# Side-chain chemistry at a nanobody interface with OorD

The site on OorD, a subunit of Campylobacter 2-oxoglutarate-acceptor oxidoreductase, poses a mixed chemical problem. Nonpolar side chains and cysteine-bearing loops lie beside helices that carry both acids and bases, so a binder must cover greasy surface while accommodating charges of either sign. All structures and outcomes here are computed, with nothing measured in a laboratory.

Target sequence: MSENESQRAIWTDESRCKACNICVSVCPSGAIAMRQDEGAVQGMMIDVVDEGACIGCRECELHCPDFAIFVAPKGFKFARLSSQAREMAEKIKNNNFMKPKDA

Starting nanobody: QWQLVESGGGLVQAGGSLRLSCTASGFTSSIIYMGWYRQTAGNEREWVALIYSYGRILYADSVKGRFTISRDNAKNTVYLQMNSLKPEDTAVYYCTAVTLDRYYYYAYDYWGQGTPVTVSS

Backbone model:
């Protein structure tokens, strides 16, 4: 891991990500979503859209088949899961795994 | 063909208990998590509890300490033990499952038909 990721709850390696949506599907808090990315082979890329919502469950890391997403080690101060974060996770899943348009 | 079969709902007085069950069968993809949502008339479904295949359990704040989710892997069944029930817990409770299809790299959401729970005051 680069030193820049040592203070983040969750980070990605875009060179490995194939935009399969698995990590977003399993995320309980809406910390991650897909974004459109014309430079990516699949036209989509994993994005950390709300790092502060990550609860440290590691489900995304455990299920990524390409080893493209990582969660901070034990001892990091992760968020507690809120009803708002839970709702955002569902909105993302129902919006083709992309962050909904914001106001 | 896949099924999510819910049971255990009904009418109970405030302070009472109910145990919901949801048995999953016929899924060809791996189930990553199961859980319950609930819905009252005119409102969106509200998350209640989730249990992930590796054992992590998450509860909504409104039920924490009163509800317990558990799993019997041999029966492919998830249970929701609901104690100290309040009239505000009255809702239709829906079992949900999320699967991953690693061949097509898709996740799929599945929902049961719902089981009504009524908590009288």
């Amino acid at each position: 891991m680069s030193e820049n990721e040592s203070q983040r709850a969750i980070w990605t390696d875009e060179s490995r990500c194939k935009a399969c949506n698995i990590c977003v599907s399993v995320c309980p808090s809406g910390a991650i979503a897909m974004r459109q990315d014309e430079g990516a082979v699949q036209g989509m890329m994993i994005d950390v859209v709300d790092e502060g919502a990550c609860i440290g469950c590691r489900e995304c890391e455990l299920h990524c088949p390409d080893f493209a997403i990582f969660v901070a080690p034990k001892g990091f101060k992760f968020a507690r899961l809120s009803s708002q974060a839970r709702e955002m996770a569902e909105k993302i899943k129902n919006n083709n795994f992309m962050k909904p348009k914001d106001a | 063909q896949w099924q999510l079969v819910e049971s255990g709902g009904g009418l109970v007085q405030a302070g009472g208990s109910l145990r919901l069950s949801c048995t999953a069968s016929g899924f060809t993809s791996s189930i990553i998590y199961m859980g319950w949502y609930r819905q009252t008339a005119g409102n969106e479904r509200e998350w209640v509890a989730l249990i992930y295949s590796y054992g992590r359990i998450l509860y909504a704040d409104s039920v924490k300490g009163r509800f317990t989710i558990s799993r019997d892997n041999a029966k492919n069944t998830v249970y929701l033990q609901m104690n100290s029930l309040k009239p505000e817990d009255t809702a239709v409770y829906y079992c949900t499952a999320v699967t991953l299809d690693r061949y097509y790299y898709y996740a799929y959401d599945y929902w049961g038909q719902g089981t009504p729970v009524t908590v009288s005051s």

Initially, the binder's CDR2 loop lies across target Val26, Pro28 and Glu59, CDR3 reaches target Ile22 and Lys93, and CDR1 and the framework add further contacts. Each step edits the reference, the best design so far, and its edits are dropped unless described as kept. Residues belong to the binder unless marked as the target's.

## Step 1

The edits p.Val98Leu/p.Tyr103Glu/p.Asp109Lys give a large predicted loss. In the reference, Asp109 forms a salt bridge with target Lys93, Val98 grazes that lysine, and Tyr103 has no steady partner. The variant cannot be placed reliably, so the responsible CDR3 edit is unclear.

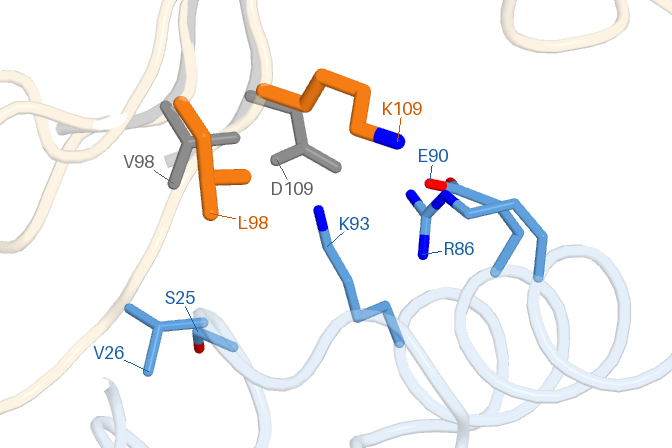
Edits p.Asp109Lys/p.Val98Leu are overlaid on the reference pose near target Glu90 and Lys93, with old side chains gray, new ones orange and target residues blue. Throughout, dashed lines are the polar contacts of just the one model drawn; the description keeps to bonds found in a majority of the models.

## Step 2

With p.Ile32Leu/p.Leu50Pro/p.Asp109Tyr, the design underperforms badly in silico. Ile32 normally rests on target Val26 and His63, and Leu50 on target Arg86. No dependable pose remains. Proline, lacking a backbone NH, may disturb the strand leading into CDR2, while tyrosine cannot keep the salt bridge to target Lys93.

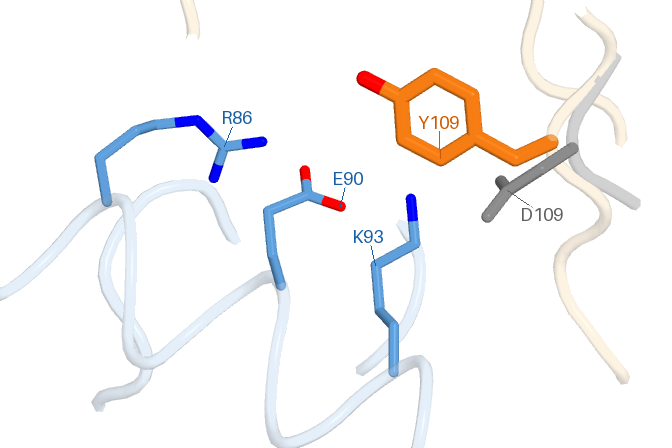
Edit p.Asp109Tyr is overlaid near target Arg86, Glu90 and Lys93.

## Step 3

The p.Tyr52Ile/p.Tyr54Asn/p.Leu100Pro variant is expected to be a much weaker binder. Tyr52 hydrogen-bonds to the backbone of target Val26, Tyr54 covers target Leu62 and His63, and Leu100 meets target Ile22 and His63. The new contacts are uncertain, but isoleucine has no hydroxyl for that bond, which may contribute.

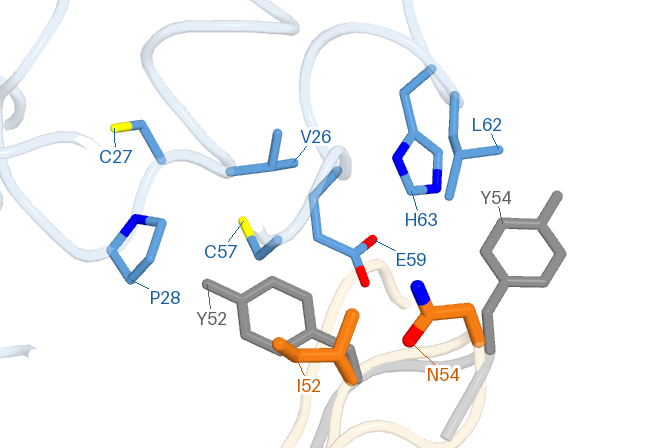
Edits p.Tyr52Ile/p.Tyr54Asn are overlaid near target Val26, Glu59, Leu62 and His63.

## Step 4

Combining p.Tyr54Arg/p.Arg56Lys/p.Tyr105Leu leaves predicted binding about unchanged, and the reference stands. The pose, however, shifts. Arg54 forms a salt bridge with target Asp13 and lies against target Phe70 and the like-charged Arg16. Position 56 moves from target Cys57 to Trp11, and position 105 from target Cys20, Ile22 and Pro65 to Leu62 and His63. The tie therefore says little about these edits in the original pose.

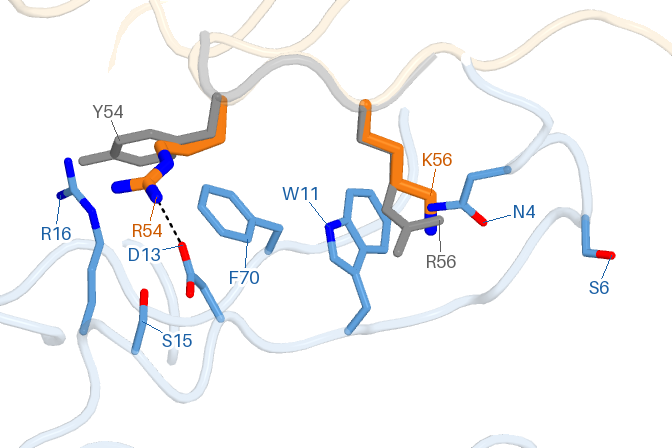
Edits p.Tyr54Arg/p.Arg56Lys appear near target Trp11, Asp13, Arg16 and Phe70, with the old binder laid onto the new pose.

## Step 5

A large predicted loss follows p.Tyr33Pro/p.Tyr52Ala/p.Arg56Lys. The edits remove the groups through which Tyr33 hydrogen-bonds to target Lys93 and Tyr52 to target Val26, and replace the arginine lying on target Cys57. Losing both aromatic side chains plausibly explains why no clear pose emerges.

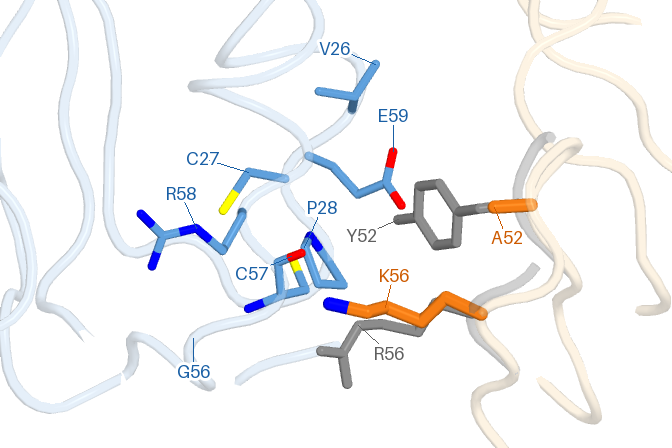
Edits p.Arg56Lys/p.Tyr52Ala are overlaid near target Val26, Cys57 and Glu59.

## Step 6

The p.Val98Ala/p.Tyr103Glu/p.Asp109Lys variant underperforms in silico. It gives up the Asp109 bridge to target Lys93 and has no reliable placement. The loss is milder than in step 1, which differs only at position 98, suggesting that alanine fits there more easily than leucine in this combination.

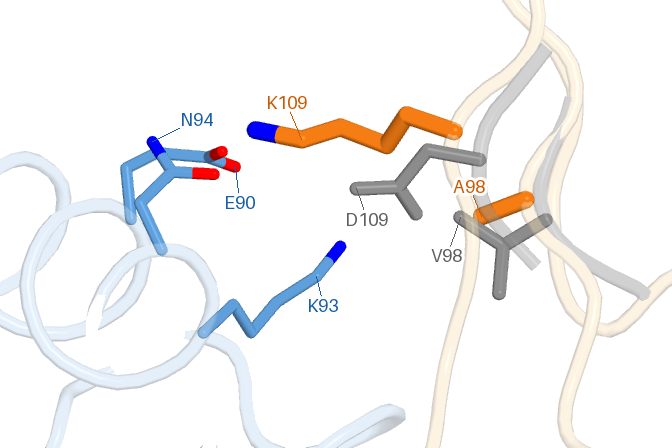
Edits p.Asp109Lys/p.Val98Ala are overlaid near target Glu90, Lys93 and Asn94.

## Step 7

For p.Arg56Lys/p.Arg102Tyr/p.Tyr105Lys, the predicted loss is large. Arg56 lies on target Cys57, Arg102 skims target Ile22 and His63, and Tyr105 covers target Cys20, Ile22 and Pro65. Lysine may suit that last, nonpolar patch poorly, although the variant's contacts are unresolved.

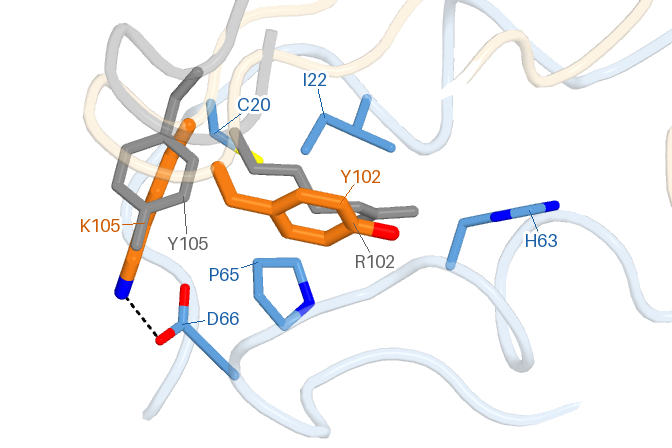
Edits p.Tyr105Lys/p.Arg102Tyr appear with target Cys20, Ile22, His63 and Pro65.

## Step 8

Introducing p.Arg56Tyr/p.Val98Asp/p.Leu100Gln is expected to make a far weaker binder. The original residues sit by target Cys57, Lys93 and Ile22, respectively, and their replacements cannot be located with confidence. Polar glutamine may be a poor substitute for leucine against target Ile22.

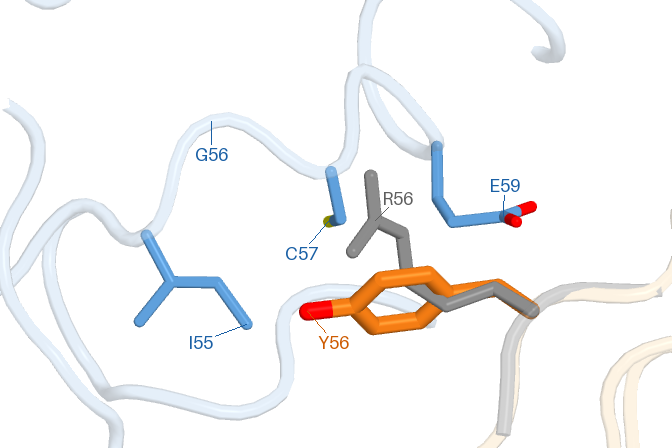
Edit p.Arg56Tyr is overlaid near target Ile55, Cys57 and Glu59.

## Step 9

The edits p.Arg56Asn/p.Val98Asn/p.Asp109Lys give a large predicted gain and are kept in a new reference. Where Arg56 simply lies against target Cys57, Asn56 also hydrogen-bonds to its backbone and to target Glu59. Position 109 switches its salt bridge from target Lys93 to target Glu90, while Asn98 only brushes target Ser25 and Lys93.

A short amide that both donates and accepts hydrogen bonds seems well matched to the exposed backbone, but no edit is isolated. Lys109 also occurs in steps 1 and 6, so the result of reversing this charge apparently depends on the accompanying edits.

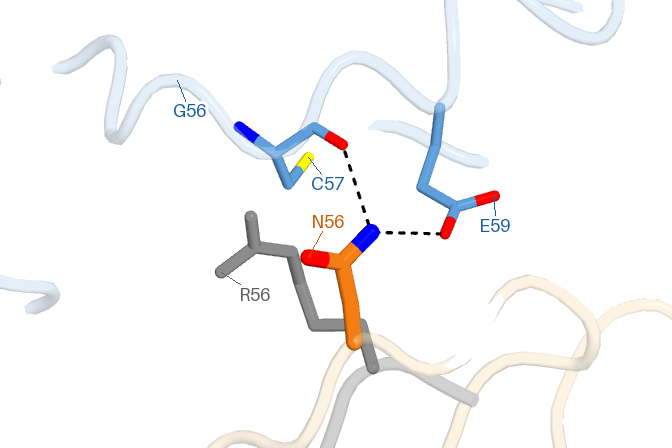
Edit p.Arg56Asn appears with target Gly56, Cys57 and Glu59.

## Step 10

With p.Leu50Tyr/p.Tyr52Arg/p.Asn56Tyr, the design greatly underperforms the new reference in silico. The side chains bonding to the target backbone at Val26 and Cys57 are both replaced, and a ring supplants the leucine on target Arg86. Lost bonds or crowding could explain the absence of a settled pose.

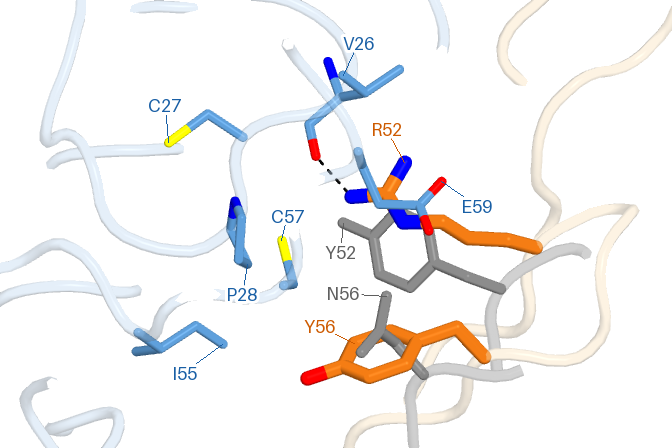
Edits p.Tyr52Arg/p.Asn56Tyr appear with target Val26, Cys57 and Glu59.

## Step 11

A much weaker binder is expected from p.Tyr54Pro/p.Asn56Arg/p.Leu100Gly. Restoring arginine removes the amide bonded to target Cys57 and Glu59, glycine leaves no side chain for target Ile22, and proline replaces the ring on target Leu62 and His63. The placement is uncertain, and altered loop shapes may add to the cost.

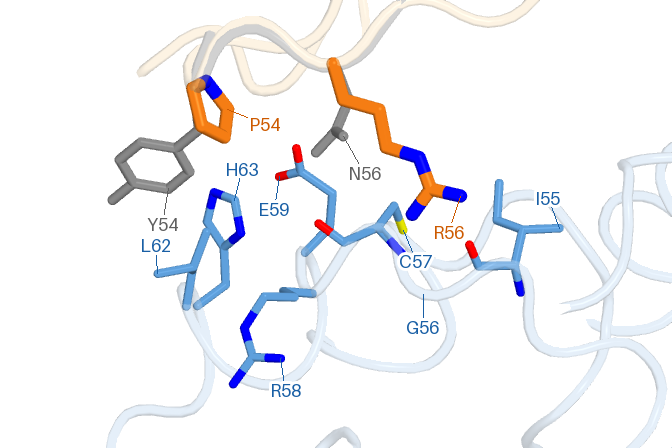
Edits p.Asn56Arg/p.Tyr54Pro are overlaid near target Cys57, Glu59 and Leu62.

## Step 12

The set p.Tyr33Ala/p.Asn56Ile/p.Leu58Tyr brings a large predicted loss. Alanine cannot hydrogen-bond to target Lys93 as Tyr33 does, nor can isoleucine reproduce the bonds of Asn56. Leu58 normally covers target Pro28, Ile55 and Leu81, but without a trustworthy pose the effect of its replacement is unknown.

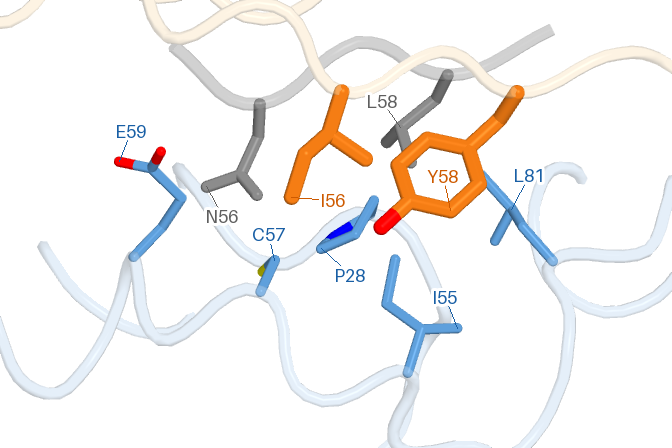
Edits p.Leu58Tyr/p.Asn56Ile appear with target Ile55, Cys57 and Leu81.

## Step 13

The p.Tyr52Asn/p.Leu58Asn/p.Ala107Tyr variant underperforms severely in silico. Small polar residues replace the side chains covering target Val26, Pro28, Ile55 and Leu81, and a ring replaces the alanine grazing target Ser25. No pose is well defined, perhaps because CDR2 loses so much nonpolar surface.

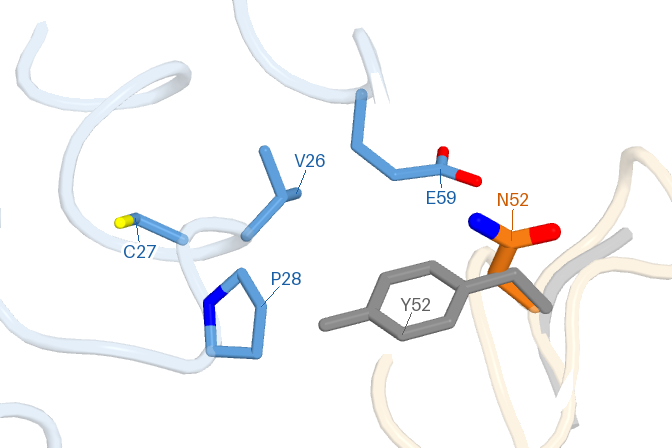
Edit p.Tyr52Asn is overlaid near target Val26, Pro28 and Glu59.

## Step 14

Together, p.Asn56Tyr/p.Tyr105Leu/p.Lys109His produce a large predicted loss. Tyr56 rests on target Ile55 and Cys57 without the asparagine's hydrogen bonds, and Leu58 loses contact with target Ile55. Leu105 only skims target Cys20, whereas tyrosine covers it and target Ile22. His109, probably mostly neutral, forms no salt bridge with target Glu90. The new packing apparently cannot repay these losses.

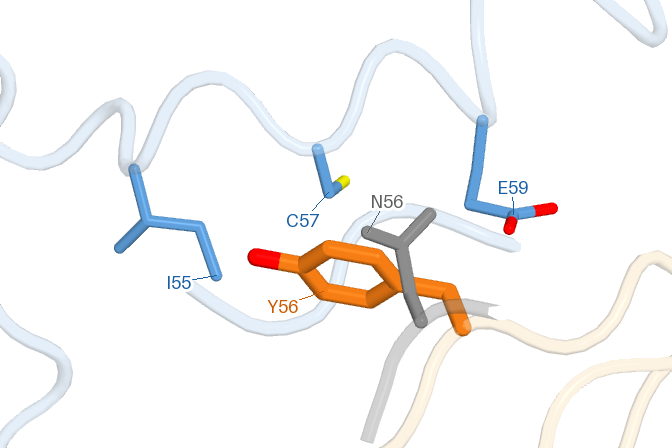
Edit p.Asn56Tyr appears with target Ile55, Cys57 and Glu59.

## Step 15

The p.Tyr33Phe/p.Tyr54Leu/p.Leu58Tyr variant outperforms in silico and is kept as the reference. Phe33 gives up the hydrogen bond to target Lys93, and Leu54 only grazes target Leu62 and His63. Tyr58 retains target Ile55 and Leu81, while target Pro28 now meets Tyr52. Trp47 gains contact with target Ser83, and Asn56 keeps its hydrogen bonds but loses its packing against target Cys57.

The interface may settle more favorably overall, though the contacts single out no cause. Tyr58, also present in step 12, is evidently acceptable in this setting.

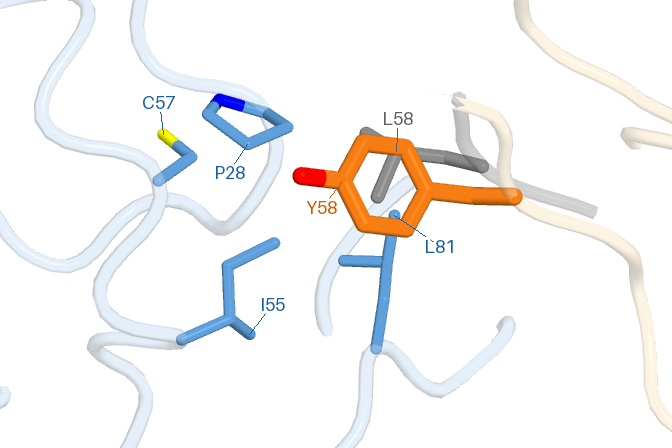
Edit p.Leu58Tyr appears with target Pro28, Ile55 and Leu81.

## Step 16

With p.Leu50Trp/p.Leu54Val/p.Tyr58Arg, the design is expected to be a far weaker binder. Leu54 makes little contact, but Leu50 lies against target Arg86 and Tyr58 against target Ile55 and Leu81. Bulk at position 50 or charge at 58 may be responsible, although no reliable pose confirms either.

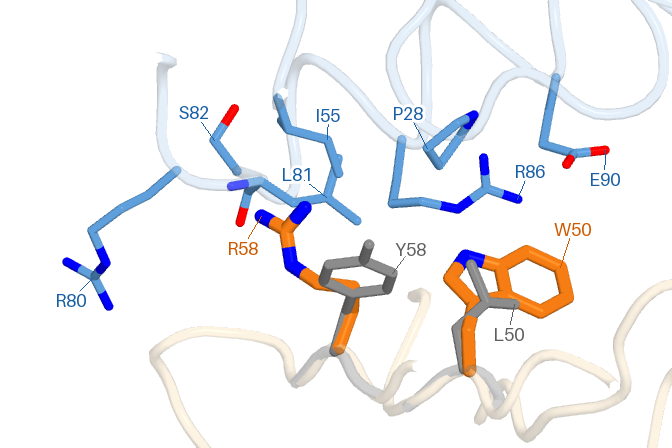
Edits p.Tyr58Arg/p.Leu50Trp are overlaid near target Ile55, Leu81 and Arg86.

## Step 17

The edits p.Ile32Thr/p.Tyr52Arg/p.Arg102Gln cause a large predicted loss. In the reference, Ile32 and Tyr52 both engage target Val26, and Arg102 hydrogen-bonds to target His63. The new arrangement is unresolved, but more polar side chains plausibly fit poorly around target Val26 and Pro28.

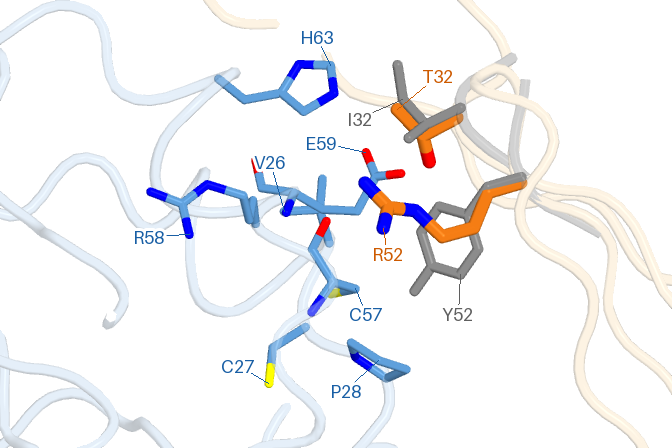
Edits p.Tyr52Arg/p.Ile32Thr are overlaid near target Val26, Pro28 and His63.

## Step 18

Carrying p.Ile32Val/p.Leu54Val/p.Tyr58Trp, the design underperforms sharply in silico. Valine may fall short of target Val26, which Ile32 reaches, and tryptophan may crowd target Ile55 and Leu81. With no dependable pose, the contacts do not explain why such conservative edits cost so much.

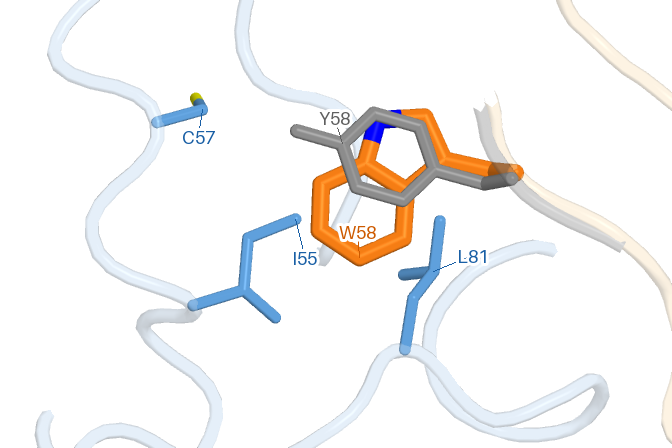
Edit p.Tyr58Trp is overlaid near target Ile55, Cys57 and Leu81.

## Step 19

The p.Tyr59Phe/p.Tyr105Gly/p.Ala107Ser variant is expected to be a stronger binder and is kept. Position 59 brushes target Leu81 as before. Gly105 trades the ring's packing for light contact with target Cys20, Asn21, Ile22, Ser25 and Phe97, while Ser107 sits against target Ser25, which alanine only grazes. Removing the ring may let CDR3 settle closer, though the edits' contributions cannot be separated.

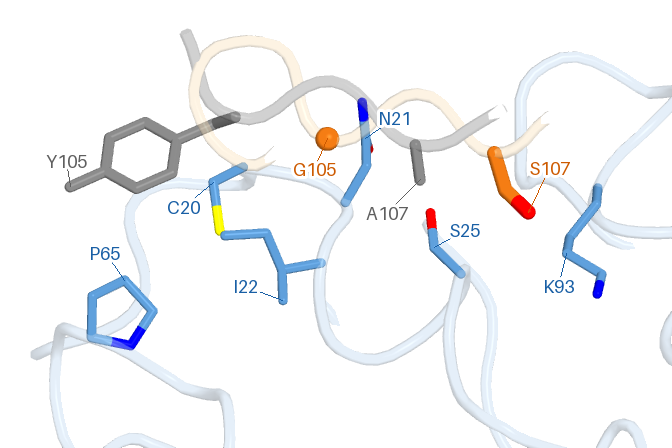
Edits p.Tyr105Gly/p.Ala107Ser appear with target Cys20, Ile22 and Ser25.

## The final design and what the target wants

The best design combines the edits of steps 9, 15 and 19. Its interface is confidently modelled, and it is expected to be a much stronger binder than the starting nanobody.

Final sequence: QWQLVESGGGLVQAGGSLRLSCTASGFTSSIIFMGWYRQTAGNEREWVALIYSLGNIYFADSVKGRFTISRDNAKNTVYLQMNSLKPEDTAVYYCTANTLDRYYGYSYKYWGQGTPVTVSS

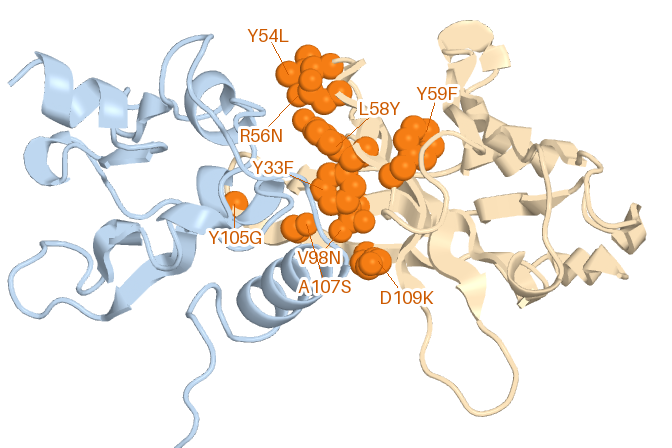
The final complex shows the target in pale blue and the binder in pale orange, with side chains that differ from the start as orange spheres.

The predictions favor a CDR2 that hydrogen-bonds to the target backbone, with tyrosine at 52 for target Val26 and a short amide at 56 for target Cys57 and nearby Glu59. Around these they favor nonpolar packing: Ile32 on target Val26, Leu50 on target Arg86, Tyr58 on target Ile55 and Leu81, framework Trp47 on target Leu81, Ser83 and Arg86, and Leu100 on target Ile22. Polar partners complete the interface, with Asp61 at target Arg80, Arg102 at target His63 and Lys109 at target Glu90, the last favored only alongside Asn56 and Asn98. Small residues suit 105 and 107, and neither 33 nor 54 needs tyrosine.

Because the edits come in groups, the warnings are inferences. The predictions disfavor replacing Tyr52 or Asn56, putting proline or a large ring at 50, introducing proline into the contact loops, and giving up nonpolar contact at 32, 58 or 100.